Biochemist: We have a nanobody designed against a bacterial L-rhamnose mutarotase.

The target sequence: MARFGFKMQLRSEDVIEEYERLHRAVDADVLEAHTRSGISNYSIFRSGLDLFARLEADDPHASIAKLKSEPVMEGWFAKTNPLMAVDENNTPKMTEIPEIFYMA

The starting design: QVQLQESGGGLVQAGGSLRLSCTTSGFTSNDLLVSWFRQAPGEEREFVGRIFAADGDTHYADSVKGRFTISRDNAKNTFYLQMNSLKTEDTAVYYCAASTRSTFWLYWGQGTQVTVSS

Backbone model:
Amino acid sequence: MARFGFKMQLRSEDVIEEYERLHRAVDADVLEAHTRSGISNYSIFRSGLDLFARLEADDPHASIAKLKSEPVMEGWFAKTNPLMAVDENNTPKMTEIPEIFYMA
Amino acid sequence: QVQLQESGGGLVQAGGSLRLSCTTSGFTSNDLLVSWFRQAPGEEREFVGRIFAADGDTHYADSVKGRFTISRDNAKNTFYLQMNSLKTEDTAVYYCAASTRSTFWLYWGQGTQVTVSS
């Protein structure tokens, strides 16, 4: 089981409330897709427009690839992707960040 | 524009071997994460394995460990899935997918059919 950290960013202050609203009531089938992909202990933290996330999986990159292949995730990404800052290809930014400390 | 193309599928006897290729274009190949997936009729798409292009680090699904190997050519635009000791349950359409370490957006190939006969 590996711990995996990454960051994302919201596109503007206007979308903070909607982003947080969506995450207060995530659909059960979306949550099941995460579990099916081997993801657990997933948290997202916000400071201003910055989002800091962590999750656990045996192979986080494999689990994220699997998750993004799930058809049920299309509906979820249709709601969340428009709220995100994007790269030069108009794709939401998601950047791996290193773990520098862990205490069990 | 990012593109992936699989090749090398076909019909093979159980116990045999087959090598699939995934040719990538439009990427900076040194930062690629390349993954292989497969999908049998009526089943969900299944993760097979992945490789980081920069250092060659690999990870495999338990169902294929010890039988399948992912590698990269010296030109760094082609990735291979070497499948040994094939079983009838390995019959599927095999897809390659690619992303980079700094984004998780997947780009998919069109798939190549592998059929393992008894």

How does it sit?

Structural biologist: Its framework lies against a target helix, with binder F47 on A62, F37 on A65 and K66, and W108 on S69. CDR3 reaches the target's strand residues F4 and F6 and the loop around M94. Numbering is sequential along each chain, not by an antibody scheme. All structures and outcomes here are computed predictions, not measurements.

Biochemist: What does the first trial, R50N/F52I in CDR2, do?

Structural biologist: Binder R50 forms a salt bridge with target D59, and F52 rests against target H61. The variant is a far poorer predicted binder than the start, with no reliable placement. Losing the charge pair may be why, but this trial cannot separate the swaps.

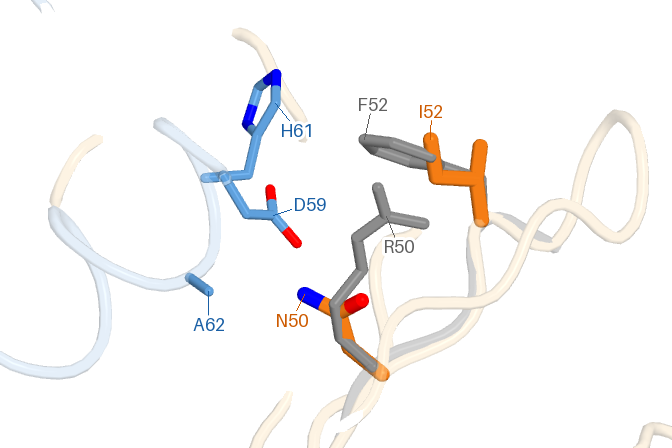
R50N/F52I laid onto the earlier pose, with old side chains gray, new ones orange, and target D59, H61 and A62 blue. Dashes in these pictures mark polar contacts in a single prediction; only those that persist from model to model count as bonds in the text.

Biochemist: And F104L, in CDR3?

Structural biologist: The phenylalanine touches target F4, F6, H61, I64 and M94. Leucine gives a better predicted binder, which becomes the running best. It keeps F4, F6 and M94, adds E96, and makes a backbone hydrogen bond with M94. Binder R101 and S102 also gain hydrogen bonds to target E96 and T95, so the smaller side chain probably lets CDR3 settle along that loop.

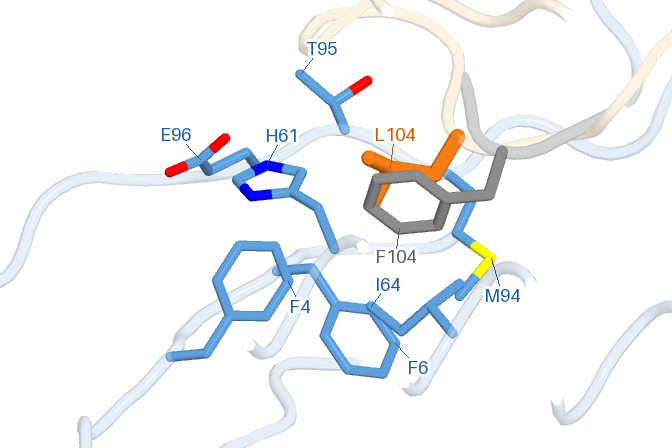
F104L among target F4, F6, H61, I64, M94 and E96.

Biochemist: What about L106P, further along CDR3?

Structural biologist: That leucine lies against A65 and K68 on the target helix. With proline the design is a better predicted binder, and the swap is carried forward. Proline touches the same pair, while binder E44 gains a salt bridge to target K66. Its ring restricts the backbone, which may hold CDR3 in a suitable shape.

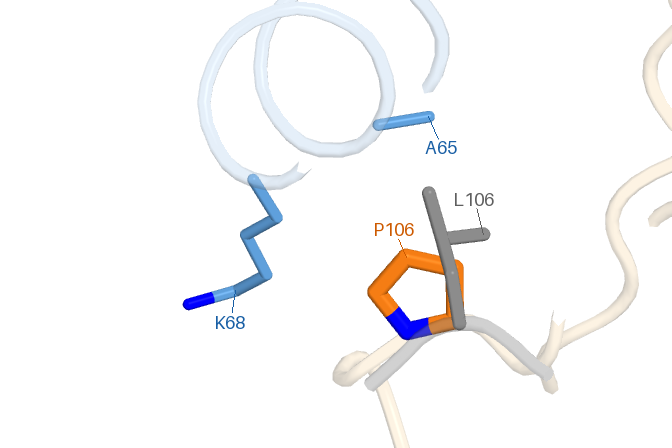
L106P beside target A65 and K68.

Biochemist: How does P106Y fare?

Structural biologist: It replaces the proline resting on target A65 and K68, and the result is a much poorer predicted binder. No convincing pose emerges, perhaps because tyrosine adds bulk against the helix while freeing the backbone.

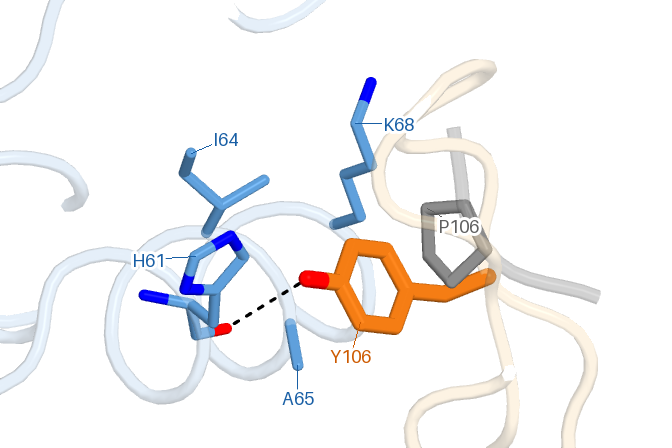
P106Y with target H61, I64, A65 and K68.

Biochemist: And P106E?

Structural biologist: Here an acid takes over proline's place by target A65 and K68. This too is a far poorer predicted binder, and its placement is uncertain. Glutamate could in principle pair with the lysine, but that apparently cannot make up for losing proline.

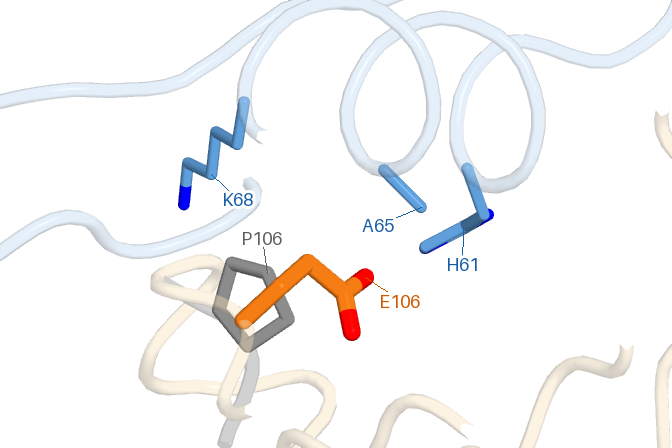
P106E with target H61, A65 and K68.

Biochemist: What happens with R101H in CDR3?

Structural biologist: The arginine lies against target E96, making both a backbone hydrogen bond and a salt bridge. Histidine makes the design a much poorer predicted binder. It keeps the contact and backbone bond, but an ordinary hydrogen bond replaces the salt bridge. Histidine is mostly neutral, so the missing charge is the likely cause.

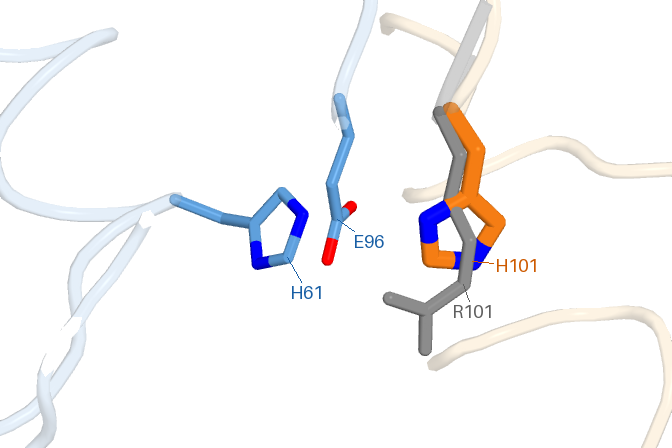
R101H near target H61 and E96.

Biochemist: And R101M/P106F together?

Structural biologist: Binder R101 pairs with target E96, and P106 meets the helix at A65 and K68. The double swap yields a far poorer predicted binder that cannot be placed with confidence. Either the lost charge or the lost proline could be responsible.

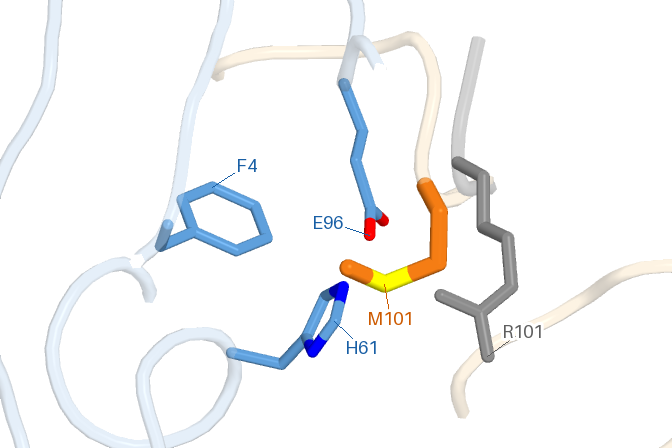
R101M laid onto the earlier pose, near target F4, H61 and E96.

Biochemist: What does R50K do?

Structural biologist: The arginine's partner is D59, in a target loop. With lysine, the design is neither a better nor a poorer predicted binder, so the running best keeps arginine. Lysine forms the same salt bridge, suggesting that charge matters more here than exact shape.

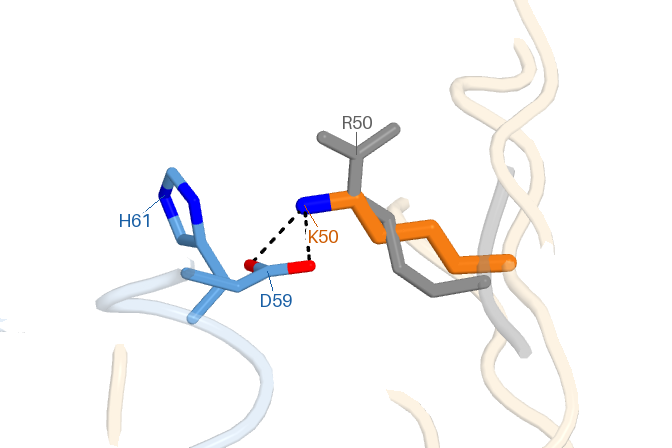
R50K beside target D59 and H61.

Biochemist: How about L104M?

Structural biologist: Leucine now touches target F4, F6, M94, T95 and E96. The methionine version is a poorer predicted binder. It retains the backbone bond to M94 and all those contacts except T95, so contacts explain little. A branched, less flexible side chain may simply fit better.

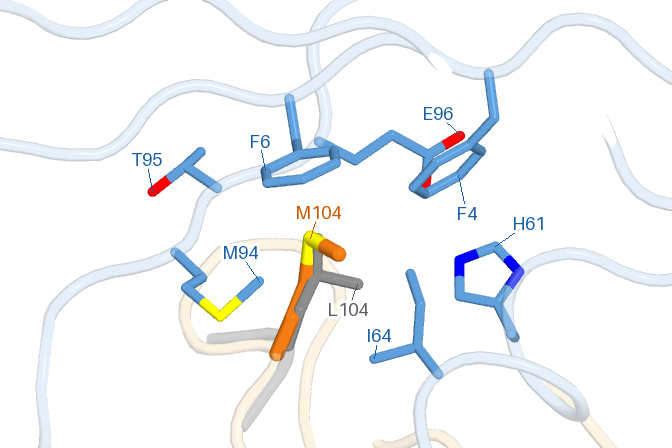
L104M among target F4, F6, M94, T95 and E96.

Biochemist: And R50Y?

Structural biologist: This removes the arginine paired with target D59, leaving a much poorer predicted binder. Tyrosine still touches D59 but forms no salt bridge, and contact alone seems insufficient.

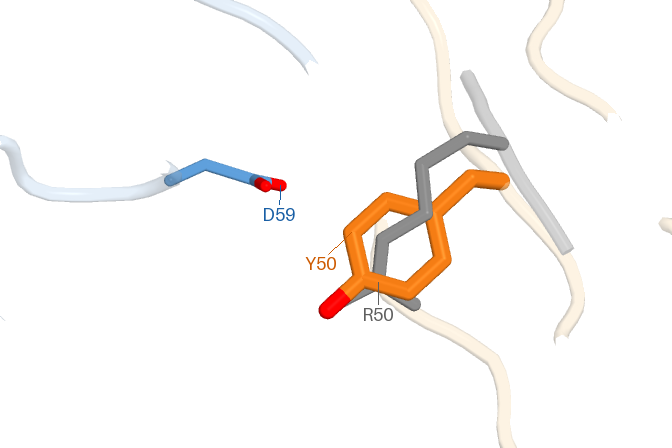
R50Y beside target D59.

Biochemist: What comes of R101V/W105Y?

Structural biologist: Binder R101 holds target E96, while W105 spreads across target K68, F77, N81, T91 and P92. Together the swaps give a far poorer predicted binder, without a trustworthy pose. Losing the salt bridge would fit the histidine result, though tyrosine's share is unknown.

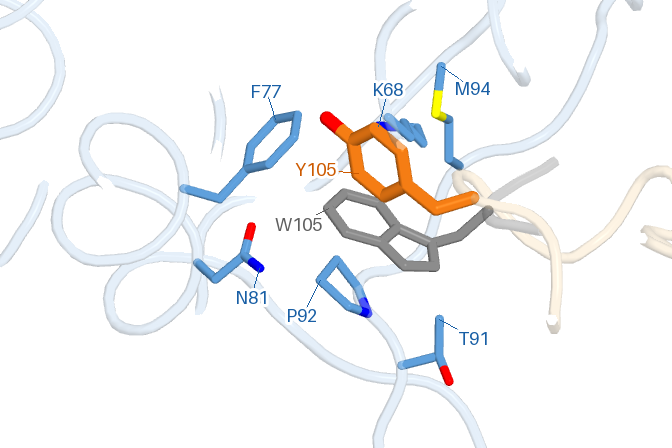
W105Y laid onto the earlier pose, among target K68, F77, N81, T91 and P92.

Biochemist: And R50F?

Structural biologist: Again the old contact is the salt bridge to target D59. Phenylalanine produces a much poorer predicted binder, and no dependable pose is found. Its ring offers the aspartate neither charge nor a hydrogen bond, a plausible reason.

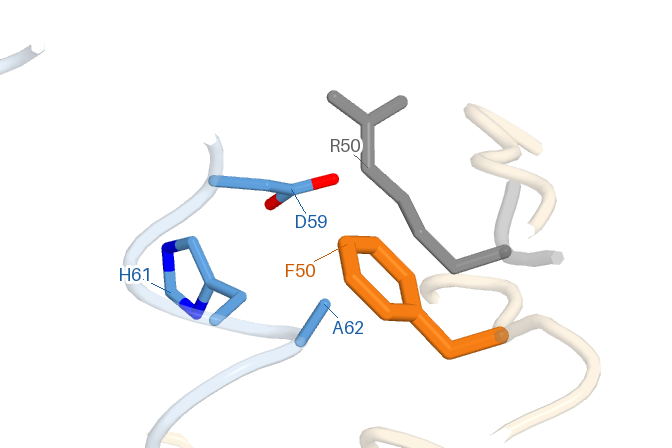
R50F with target D59, H61 and A62.

Biochemist: What about T103N/W105N, both in CDR3?

Structural biologist: The threonine only grazes target D87 and M94, whereas the tryptophan covers the patch including target K68, T91 and P92. This pair makes a better predicted binder and joins the running best. Binder N103 hydrogen-bonds to target D87, N105 to target K68, and both to the backbone of target P92. Small polar groups may suit this partly charged surface, but neither swap can be credited alone.

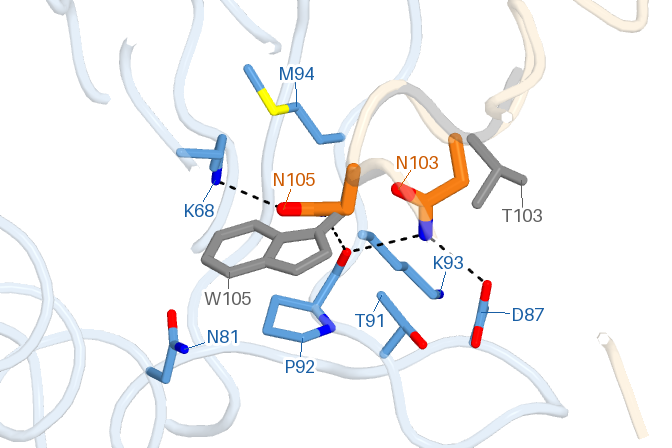
T103N/W105N with target K68, D87, T91 and P92.

Biochemist: How does L33F in CDR1 turn out?

Structural biologist: The leucine leans on target H61. Phenylalanine gives a better predicted binder and is kept. It touches the same histidine, possibly with a better ring-to-ring fit. Other contacts rearrange: binder Y107 gains a hydrogen bond to target N89, while F52 leaves H61 and N103 loses both its hydrogen bonds. The cause may therefore not be purely local.

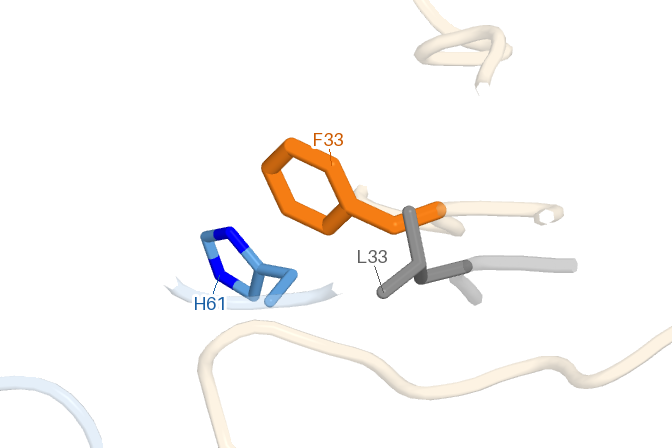
L33F beside target H61.

Biochemist: And F33Q/L104H?

Structural biologist: Binder F33 meets target H61, and L104 sits between target F4, F6 and the M94 loop. The variant is a far poorer predicted binder. Glutamine still touches H61 and adds a hydrogen bond, but the new histidine loses target F6 and T95. A polar ring may be costly in that greasy site, although the two effects are entangled.

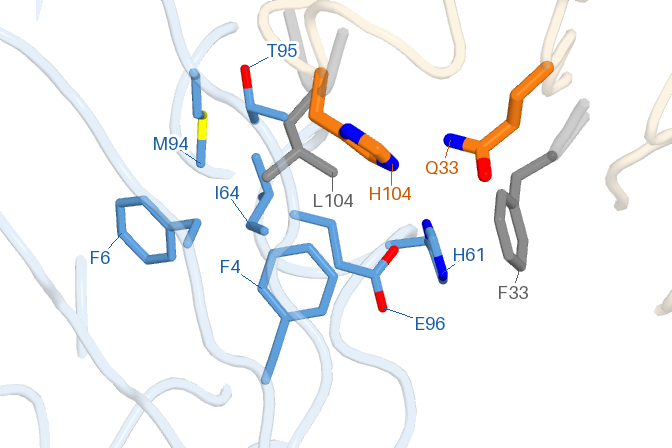
F33Q/L104H with target F4, F6, H61, M94 and E96.

Biochemist: What does L104Y do?

Structural biologist: Leucine's neighbours are target F4, F6, M94, T95 and E96. A much poorer predicted binder results. Tyrosine keeps F4 and M94, including the backbone bond, and reaches target H61, but gives up F6, T95 and E96. It is probably too large to sit as leucine does.

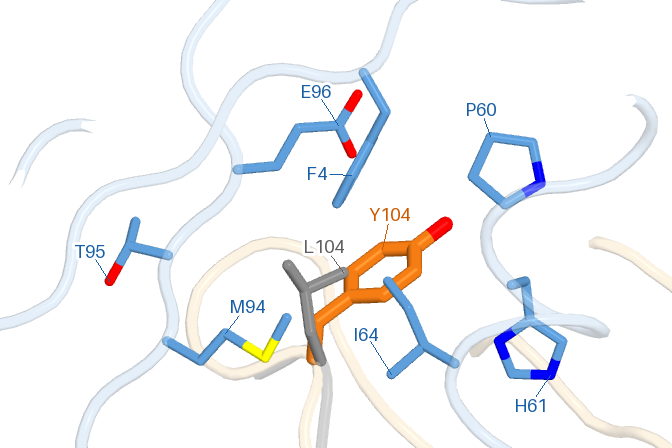
L104Y among target F4, H61, M94, T95 and E96.

Biochemist: And P106L?

Structural biologist: Proline still rests on target A65 and K68. Restoring leucine makes a poorer predicted binder. It touches the same pair, but other contacts shift, and binder R45 loses a backbone hydrogen bond to target K66. That again suggests proline acts through loop shape.

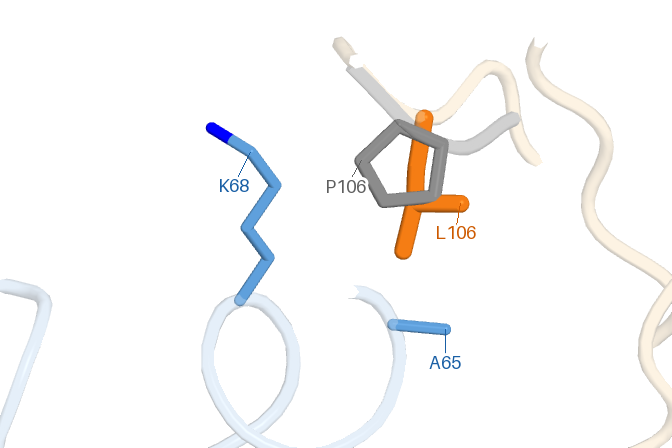
P106L beside target A65 and K68.

Biochemist: What about R50N on its own?

Structural biologist: The arginine both lies against target D59 and forms a salt bridge with it. With asparagine, the design is a far poorer predicted binder. The nanobody shifts, and N50 hydrogen-bonds to target E18 instead. The charge pair probably helps fix the pose, and its loss may be enough to explain the first trial.

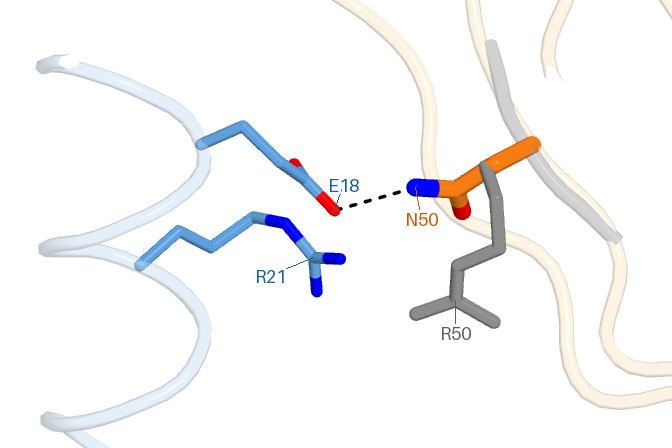
R50N with the old binder laid onto the new pose, near target E18 and R21.

Biochemist: Which design ranks highest overall?

Structural biologist: The one carrying L33F/T103N/F104L/W105N/L106P. It is a far better predicted binder than the start, with a confidently modelled interface.

Its sequence: QVQLQESGGGLVQAGGSLRLSCTTSGFTSNDLFVSWFRQAPGEEREFVGRIFAADGDTHYADSVKGRFTISRDNAKNTFYLQMNSLKTEDTAVYYCAASTRSNLNPYWGQGTQVTVSS

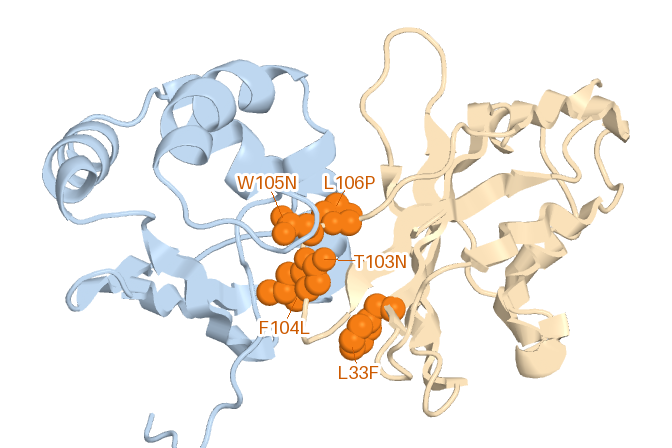
The whole final complex, target pale blue and binder pale orange, with side chains that differ from the start as orange spheres.

Biochemist: So what does this target want from a binder?

Structural biologist: The predictions favor positive charges facing its acidic loop residues: arginine or lysine at binder position 50 for D59, and arginine at 101 for E96. They favor leucine at 104 against target F4, F6 and M94, with the CDR3 backbone bonded along the neighbouring loop. Against the target helix, they prefer phenylalanine at 33 and proline at 106, alongside framework F37, F47 and W108, which these trials leave untested. Asparagines at 103 and 105 are favored as a pair, though only N105 keeps its hydrogen bonds in the final model.

They disfavor neutral residues at 50 or 101, aromatic rings or methionine at 104, and trading proline at 106 for a bulkier or acidic side chain.